Mutating a minibinder against ribose 5-phosphate isomerase B

The target, ribose 5-phosphate isomerase B: MKVAIGSDHAAFELKEKVKEYLRNKGIEVIDCGTYSIESVDYPDYAKKVAEKVKSKECHFGILMCGTGIGMSIAANKIKGIRAALCLFPDMATYARKHNDANVLVLPGRLMGIELAKWTVDAFLDSSFEGGRHERRVKKIEELEE

The starting minibinder, 63 residues long: HLTPRERVQQMIRAYRESYSKIEEELAAQAGDRKMSAALREMMALVGGGIRELEEKDRILAAQ

Predicted complex (target, then binder):
Amino acid sequence: MKVAIGSDHAAFELKEKVKEYLRNKGIEVIDCGTYSIESVDYPDYAKKVAEKVKSKECHFGILMCGTGIGMSIAANKIKGIRAALCLFPDMATYARKHNDANVLVLPGRLMGIELAKWTVDAFLDSSFEGGRHERRVKKIEELEE
Amino acid sequence: HLTPRERVQQMIRAYRESYSKIEEELAAQAGDRKMSAALREMMALVGGGIRELEEKDRILAAQ
Repeated sequence: MKVAIGSDHAAFELKEKVKEYLRNKGIEVIDCGTYSIESVDYPDYAKKVAEKVKSKECHFGILMCGTGIGMSIAANKIKGIRAALCLFPDMATYARKHNDANVLVLPGRLMGIELAKWTVDAFLDSSFEGGRHERRVKKIEELEE
Repeated sequence: HLTPRERVQQMIRAYRESYSKIEEELAAQAGDRKMSAALREMMALVGGGIRELEEKDRILAAQ
């Protein structure tokens, strides 16, 4: 499994901790930045992570900013991306199972590392259920036209 | 290694940490009415999760 991660400066520290956690689990992580606490523009990092997921270089993406709202909006503008802002594990589980989300968004100012780890685990360990959910996901894809 | 109850208690602590972080951000955004409303909704969702976990803790304590 290969995962792309990205953050703005507000979530830089959370991104570094999530990166370390994933690598310790044996997951290959592509870090798209940012690389310091210096102020940056979050849409640039949404784009970098989304391209890794869209190209299939990475199976999933994880994006982080202060509240997660801006990062979610920006990522969802990119065709083929279904980004889900999740505040706790159950949201990430259903984002995968029902919505086939391929990018997780975390609010770096609003989550501690333990809740973030469990939310990431819930996202990566859940599988899309298909069935009636597949029709609705296809309607989401049609909106990109 | 953790019992089911101990795991639930660990989850409650993690959710409460997030709740506190949202409270801090809400205080920092006090002058922004729309951002404050969004943060209150996020806080309510996490708070609901805490209440569900506390109920699960009570059920496990009775076993």

The site is a mostly hydrophobic surface built from the target's loops and the helices beside them. The binder meets it with two helices. The first runs from the target's W118, past L115, P89 and F88, to a loop spanning R109 to G112, where the binder's S18 hydrogen bonds to the backbone of L110 and its E25 forms a salt bridge with R109. The second lies against the target's T67, L110 and, further along, I69 and L87.

All structures and binding outcomes here are computed predictions, not measurements. Each variant is compared with the parent sequence, meaning the best design up to that point. Mutations are always in the binder.

1. A14F puts an aromatic ring on the first helix, where a small alanine rests against the target's W118. It likely makes the binder looser than the parent sequence. The variant has no reliable docked position, so its contacts are unknown. Alanine probably lets the helix lie close to the tryptophan, leaving too little room for phenylalanine. A14 stays.

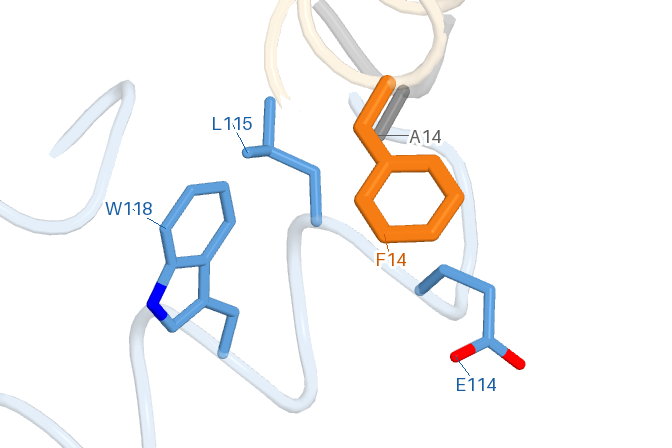
A14F near the target's E114, L115 and W118, with the old side chain in gray, the new one in orange and target residues in blue. The close-ups each come from a single predicted structure, whose polar contacts are dashed; the discussion ignores those that don't recur across predictions.

2. M11Q, one turn earlier on that helix, swaps a methionine touching the target's W118 for a polar residue of similar length. The predicted binding call is a gain. Glutamine keeps the contact with W118, so the contacts alone don't explain the difference. Its unbranched chain may lie along the ring while its amide stays comfortable in water. M11Q enters the parent sequence.

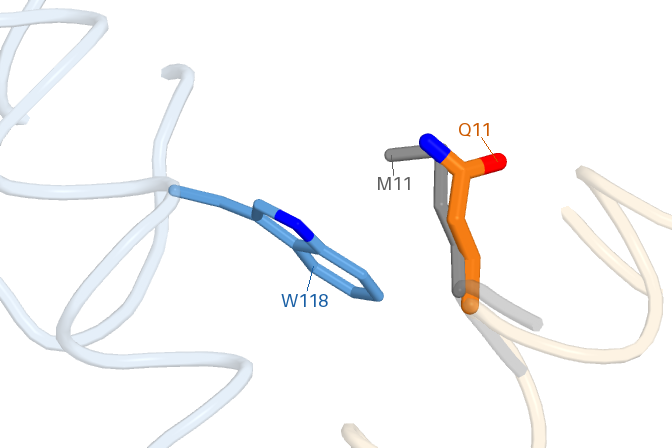
M11Q beside the target's W118.

3. L45F enlarges a leucine on the second helix that sits against the target's L87. The mutation is predicted to be strongly unfavorable for binding. No convincing complex emerges. A broad, rigid ring may be hard to accommodate here, even among hydrophobic neighbors, and the parent sequence keeps its leucine.

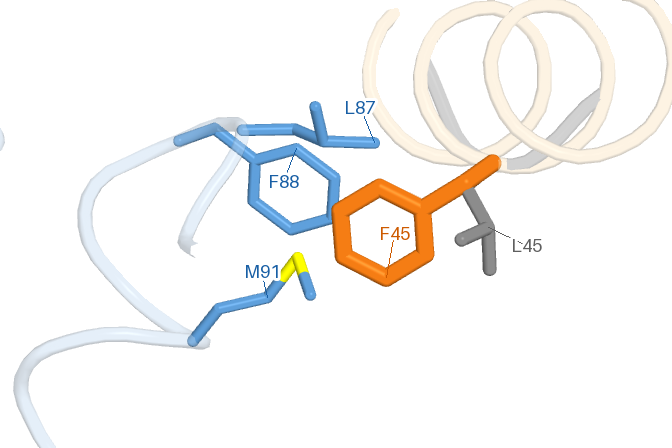
L45F overlaid on the parent's pose, with the target's L87, F88 and M91.

4. I22L changes only the branching of a first-helix side chain that contacts the target's L110. It likely makes the binder much looser. Leucine still touches L110, but over on the second helix the binder's L45 loses its contact with the target's L87. That distant effect suggests that leucine's forked end shifts how the helices sit on the site. I22 is retained.

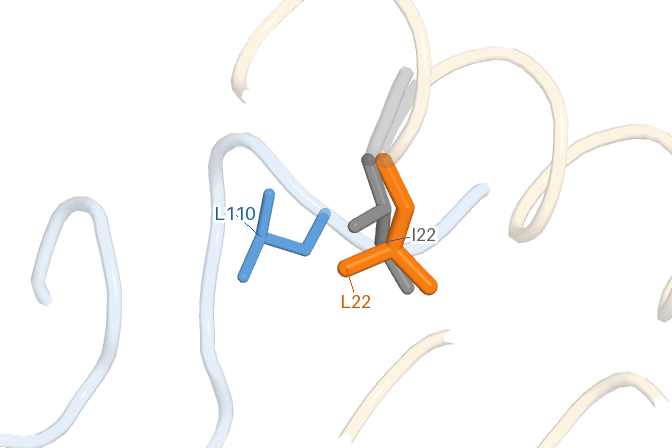
I22L against the target's L110.

5. K21W replaces a first-helix lysine that lies along the target's L110 and M111. The computed call is a large loss of binding, and the variant's placement on the target is uncertain. Lysine can lay its slim hydrocarbon stem on a loop and point its charge toward water. Tryptophan, wide and stiff, probably cannot follow the same path. The mutation is dropped.

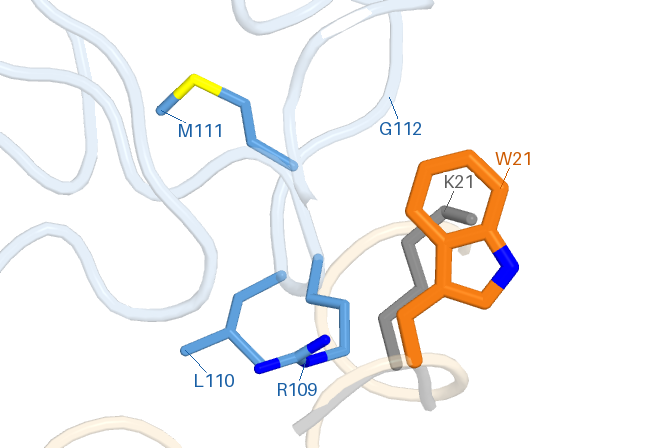
K21W by the target's loop of R109, L110, M111 and G112.

6. Q11L puts a hydrophobic residue in place of the glutamine on the target's W118. It is predicted to be highly unfavorable for binding, and leaves no trustworthy pose to inspect. Both methionine and glutamine make this contact, so polarity is unlikely to be the whole explanation. Leucine is shorter and branched, and may lack the reach or shape to lie along the ring. Q11 remains.

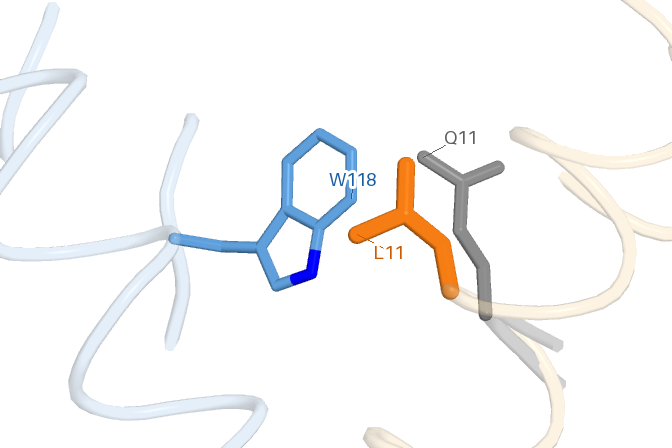
Q11L next to the target's W118.

7. L45R and G49A arrive together on the second helix, where L45 touches the target's L87 and G49 makes no lasting contact. The pair likely makes the binder tighter. Arginine only grazes the target's F88 and M91, while the new alanine settles against F88. Alanine adds a little nonpolar surface and generally stabilizes a helix better than glycine, and arginine's flexibility may suit the rim of the site. Neither is tested alone, so the credit is shared and both are carried forward.

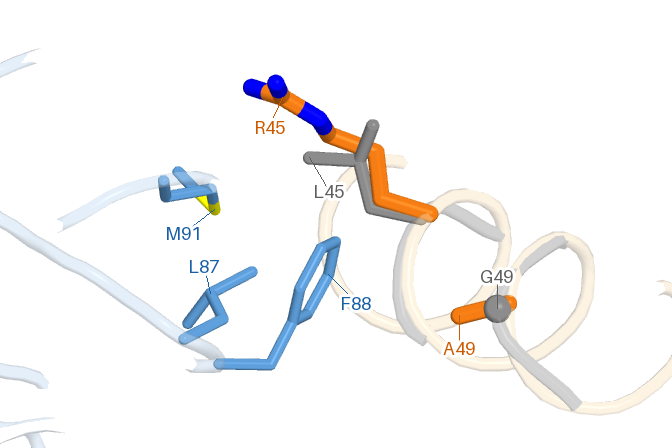
L45R and G49A with the target's L87, F88 and M91.

8. E52K reverses a charge further along the second helix, at a glutamate with no consistent target contact. The modelled binding call is a gain. Lysine makes no consistent contact either, so the interface offers no direct explanation. Longer-range electrostatics or an effect on the binder's own helix could be involved. E52K joins the parent sequence.

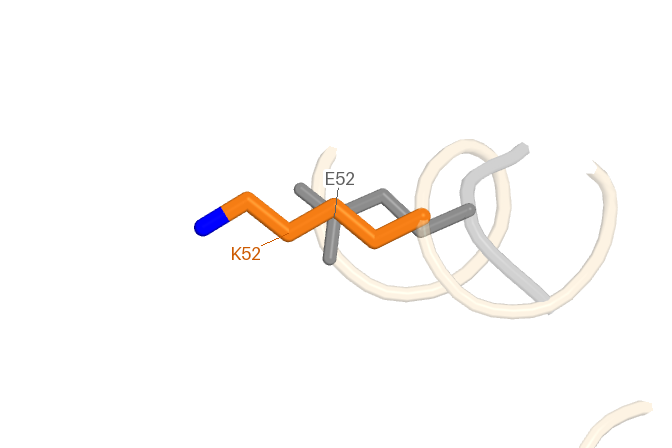
E52K, with no target residue close enough to be drawn.

9. Q11F and R45D alter both helices. In the parent sequence, Q11 contacts the target's W118 and R45 now rests on its M91. The combination is predicted to be very unfavorable for binding, and the variant finds no well-defined position. Phenylalanine may crowd W118, while aspartate is probably too short to reach M91 and is a poor helix former. Either or both could be responsible, and neither is kept.

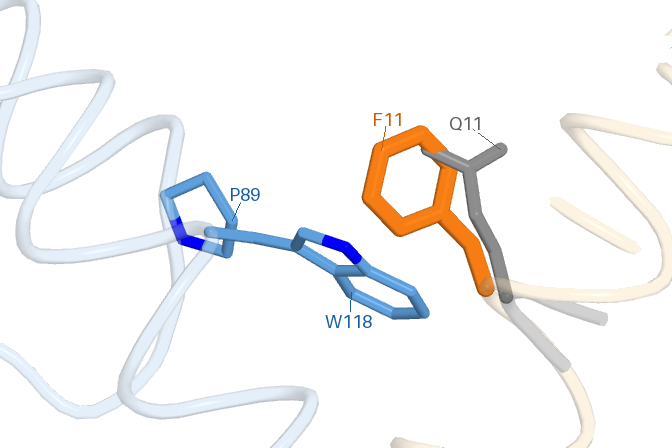
Q11F, one of the two mutations, near the target's P89 and W118.

10. E25L removes the charge from a first-helix glutamate that touches the target's R109 and L110 and forms a salt bridge with R109. It likely makes the binder looser than the parent sequence. Leucine preserves the packing against both residues but cannot pair with the arginine. The lost salt bridge is the natural explanation, and E25 stays.

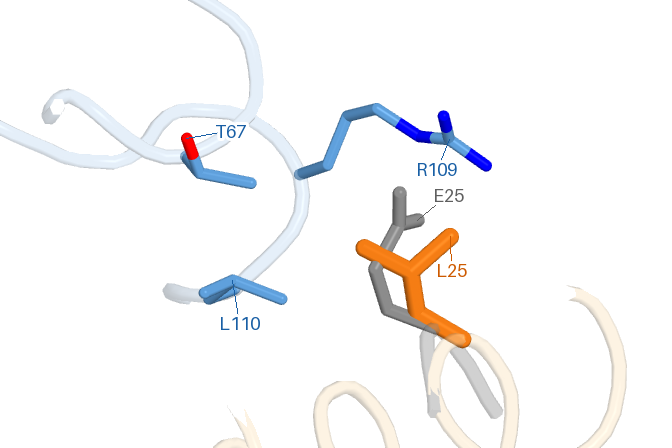
E25L among the target's T67, R109 and L110.

11. Q11E and K21W both change the first helix. Q11 lies on the target's W118, and K21 now runs along its R109, L110 and M111. The predicted call is a heavy loss of binding, with no dependable model of the complex. K21W alone did similar damage in variant 5 and could account for this result, so little can be concluded about glutamate at position 11. Both mutations are discarded.

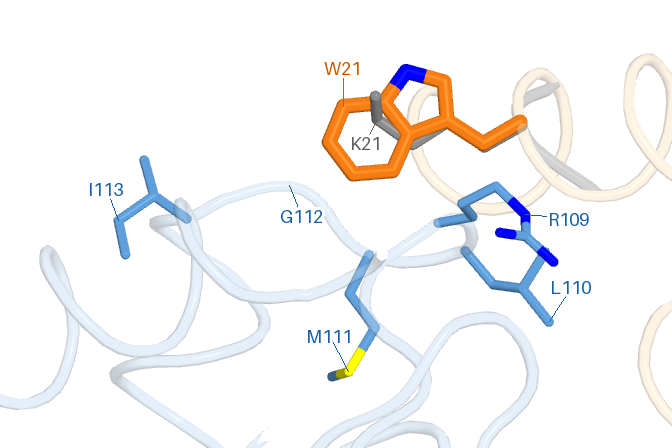
K21W, one of the two mutations, overlaid on the parent's pose beside the target's R109 through I113.

12. M42L changes a second-helix methionine that contacts the target's I69 and L87. It is computed to be strongly unfavorable for binding. The variant cannot be placed with confidence. Both residues are hydrophobic, which points to shape: methionine's long, bendable chain can probably fit between the two target side chains in a way that leucine cannot. M42 is retained.

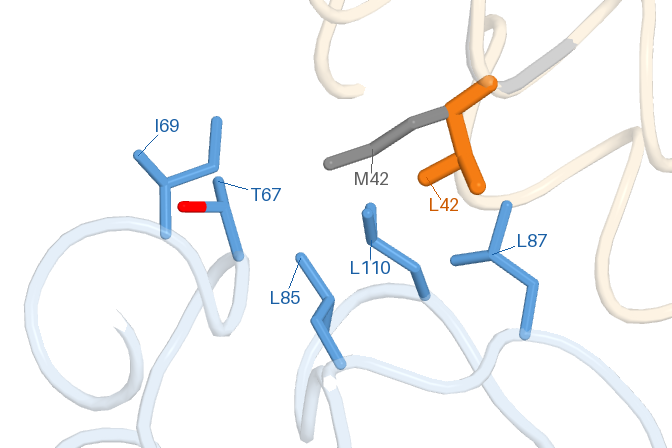
M42L overlaid on the parent's pose, with the target's T67, I69, L85, L87 and L110.

13. V46L lengthens a second-helix valine that sits on the target's L87 and F88 in the parent sequence. It likely makes the binder neither tighter nor looser. Leucine keeps F88 but gives up L87. Elsewhere, the binder's M42 picks up the target's L110, and its K21 lets go of R109. These small trades appear to cancel, and the parent sequence is unchanged.

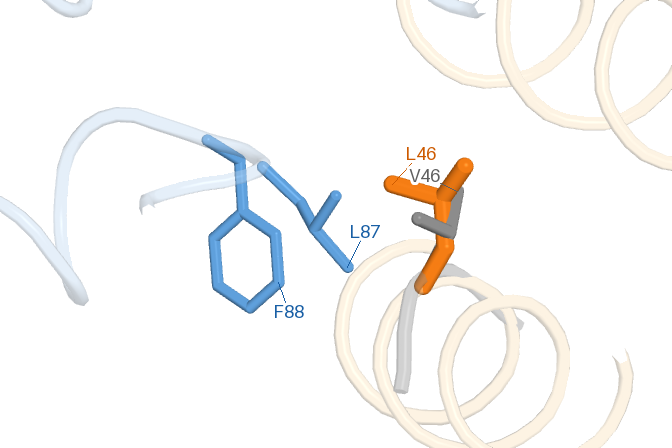
V46L beside the target's L87 and F88.

14. A38V and V46M enlarge two second-helix residues. A38 just brushes the target's I69, and V46 contacts its L87 and F88. The modelled call is a large loss of binding. Yet valine now packs against I69, methionine keeps both L87 and F88, and the binder's M42 adds the target's L110. The contacts don't account for the result. Valine's weak helix preference or the combined bulk might, but the two mutations can't be separated. Neither is carried forward.

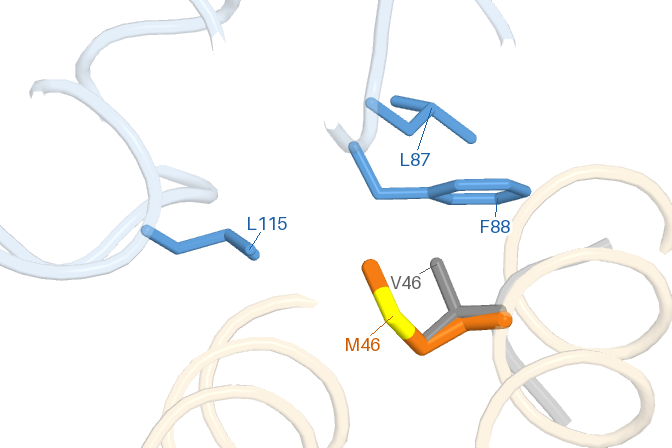
V46M, one of the two mutations, with the target's L87, F88 and L115.

15. I22M puts an unbranched chain in place of the isoleucine on the target's L110. It is predicted to be neutral for binding. Methionine holds L110 and also reaches the target's L87, with no evident benefit. Taken with I22L, this suggests that a flexible chain can adapt to the space isoleucine fills, whereas leucine's shape fits poorly. The parent sequence keeps I22.

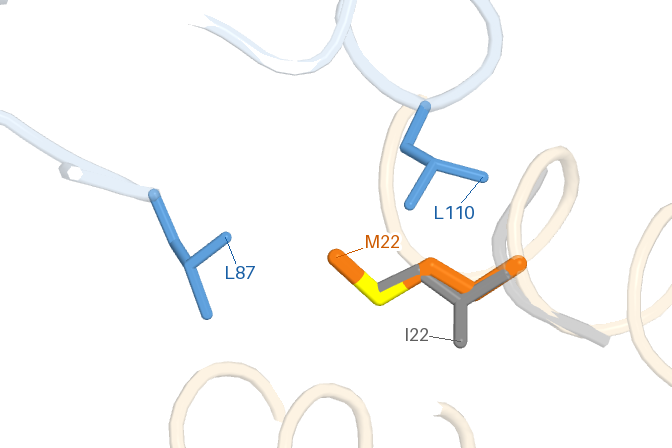
I22M with the target's L87 and L110.

16. A38N introduces a small polar side chain where alanine makes only glancing contact with the target's I69. It likely makes the binder tighter. Asparagine packs against I69, perhaps closing a gap while leaving its amide within reach of water. Valine also made this contact in variant 14, which fared poorly but carried a second mutation, so touching I69 may not be the whole reason. A38N is adopted.

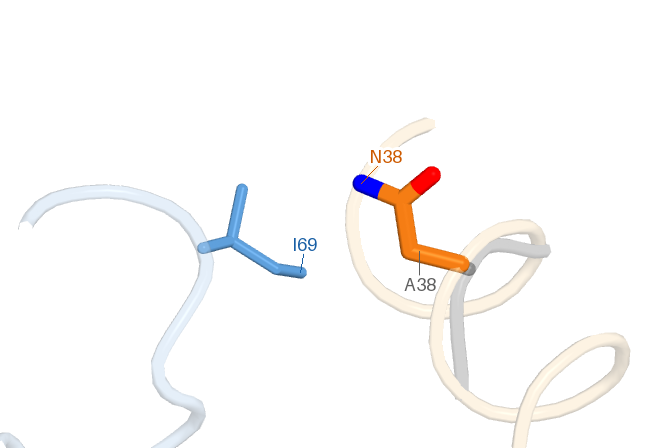
A38N against the target's I69.

17. Y15E and M35Q make a residue on each helix more polar. Y15 lies on the target's F88 and L115, and M35 on its T67 and I69. The predicted binding call is a large loss. Glutamate keeps only L115, and glutamine is left skimming I69. The binder's V46 also loses the target's F88, and its K21 loses R109. Stripping nonpolar surface from two places probably unsettles the wider interface, though each mutation's share is unknown. Both are dropped.

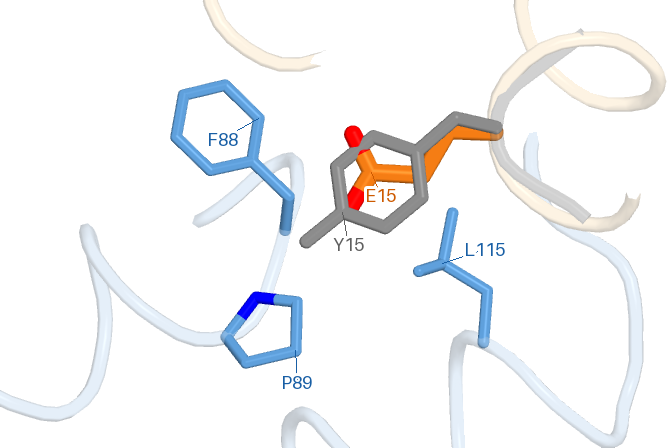
Y15E, one of the two mutations, near the target's F88, P89 and L115.

The best design overall is variant 16, carrying M11Q, A38N, L45R, G49A and E52K. It is predicted to bind far better than the starting sequence, and its interface is modelled with confidence.

The final sequence: HLTPRERVQQQIRAYRESYSKIEEELAAQAGDRKMSANLREMMARVGGAIRKLEEKDRILAAQ

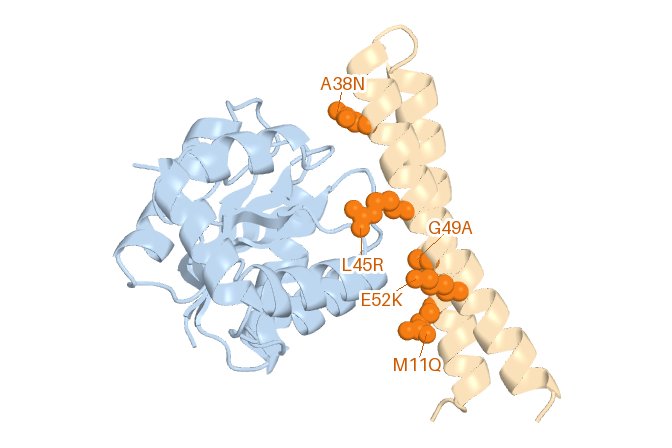
The final complex, with the target in pale blue, the binder in pale orange and the side chains that differ from the start as orange spheres.

The predictions favor a binder whose first helix lies close to the target's W118, with a small A14 and a slim Q11 alongside Q10. At the target's R109 to M111 loop, they favor a flexible K21, isoleucine or methionine at 22, and an acidic E25 to pair with R109. The hydrogen bond from S18 and the contact from L39, both to the target's L110, persist in the final model but are never tested by mutation.

Across the hydrophobic patch, the predictions favor M42 on the target's I69 and L87, and valine or leucine at 46 on its F88. The aromatic Y15 and nonpolar M35 look worth keeping, though they are only changed together. Polar residues find a place around this core: N38 by the target's I69, R45 by its M91 (introduced with A49 on F88), and K52 away from the surface.

The predictions disfavor large rings at binder positions 14, 21 and 45, leucine at 11, 22 and 42, and losing the charge at 25. On this target, the shape of a side chain appears to matter more than making it bigger or more hydrophobic.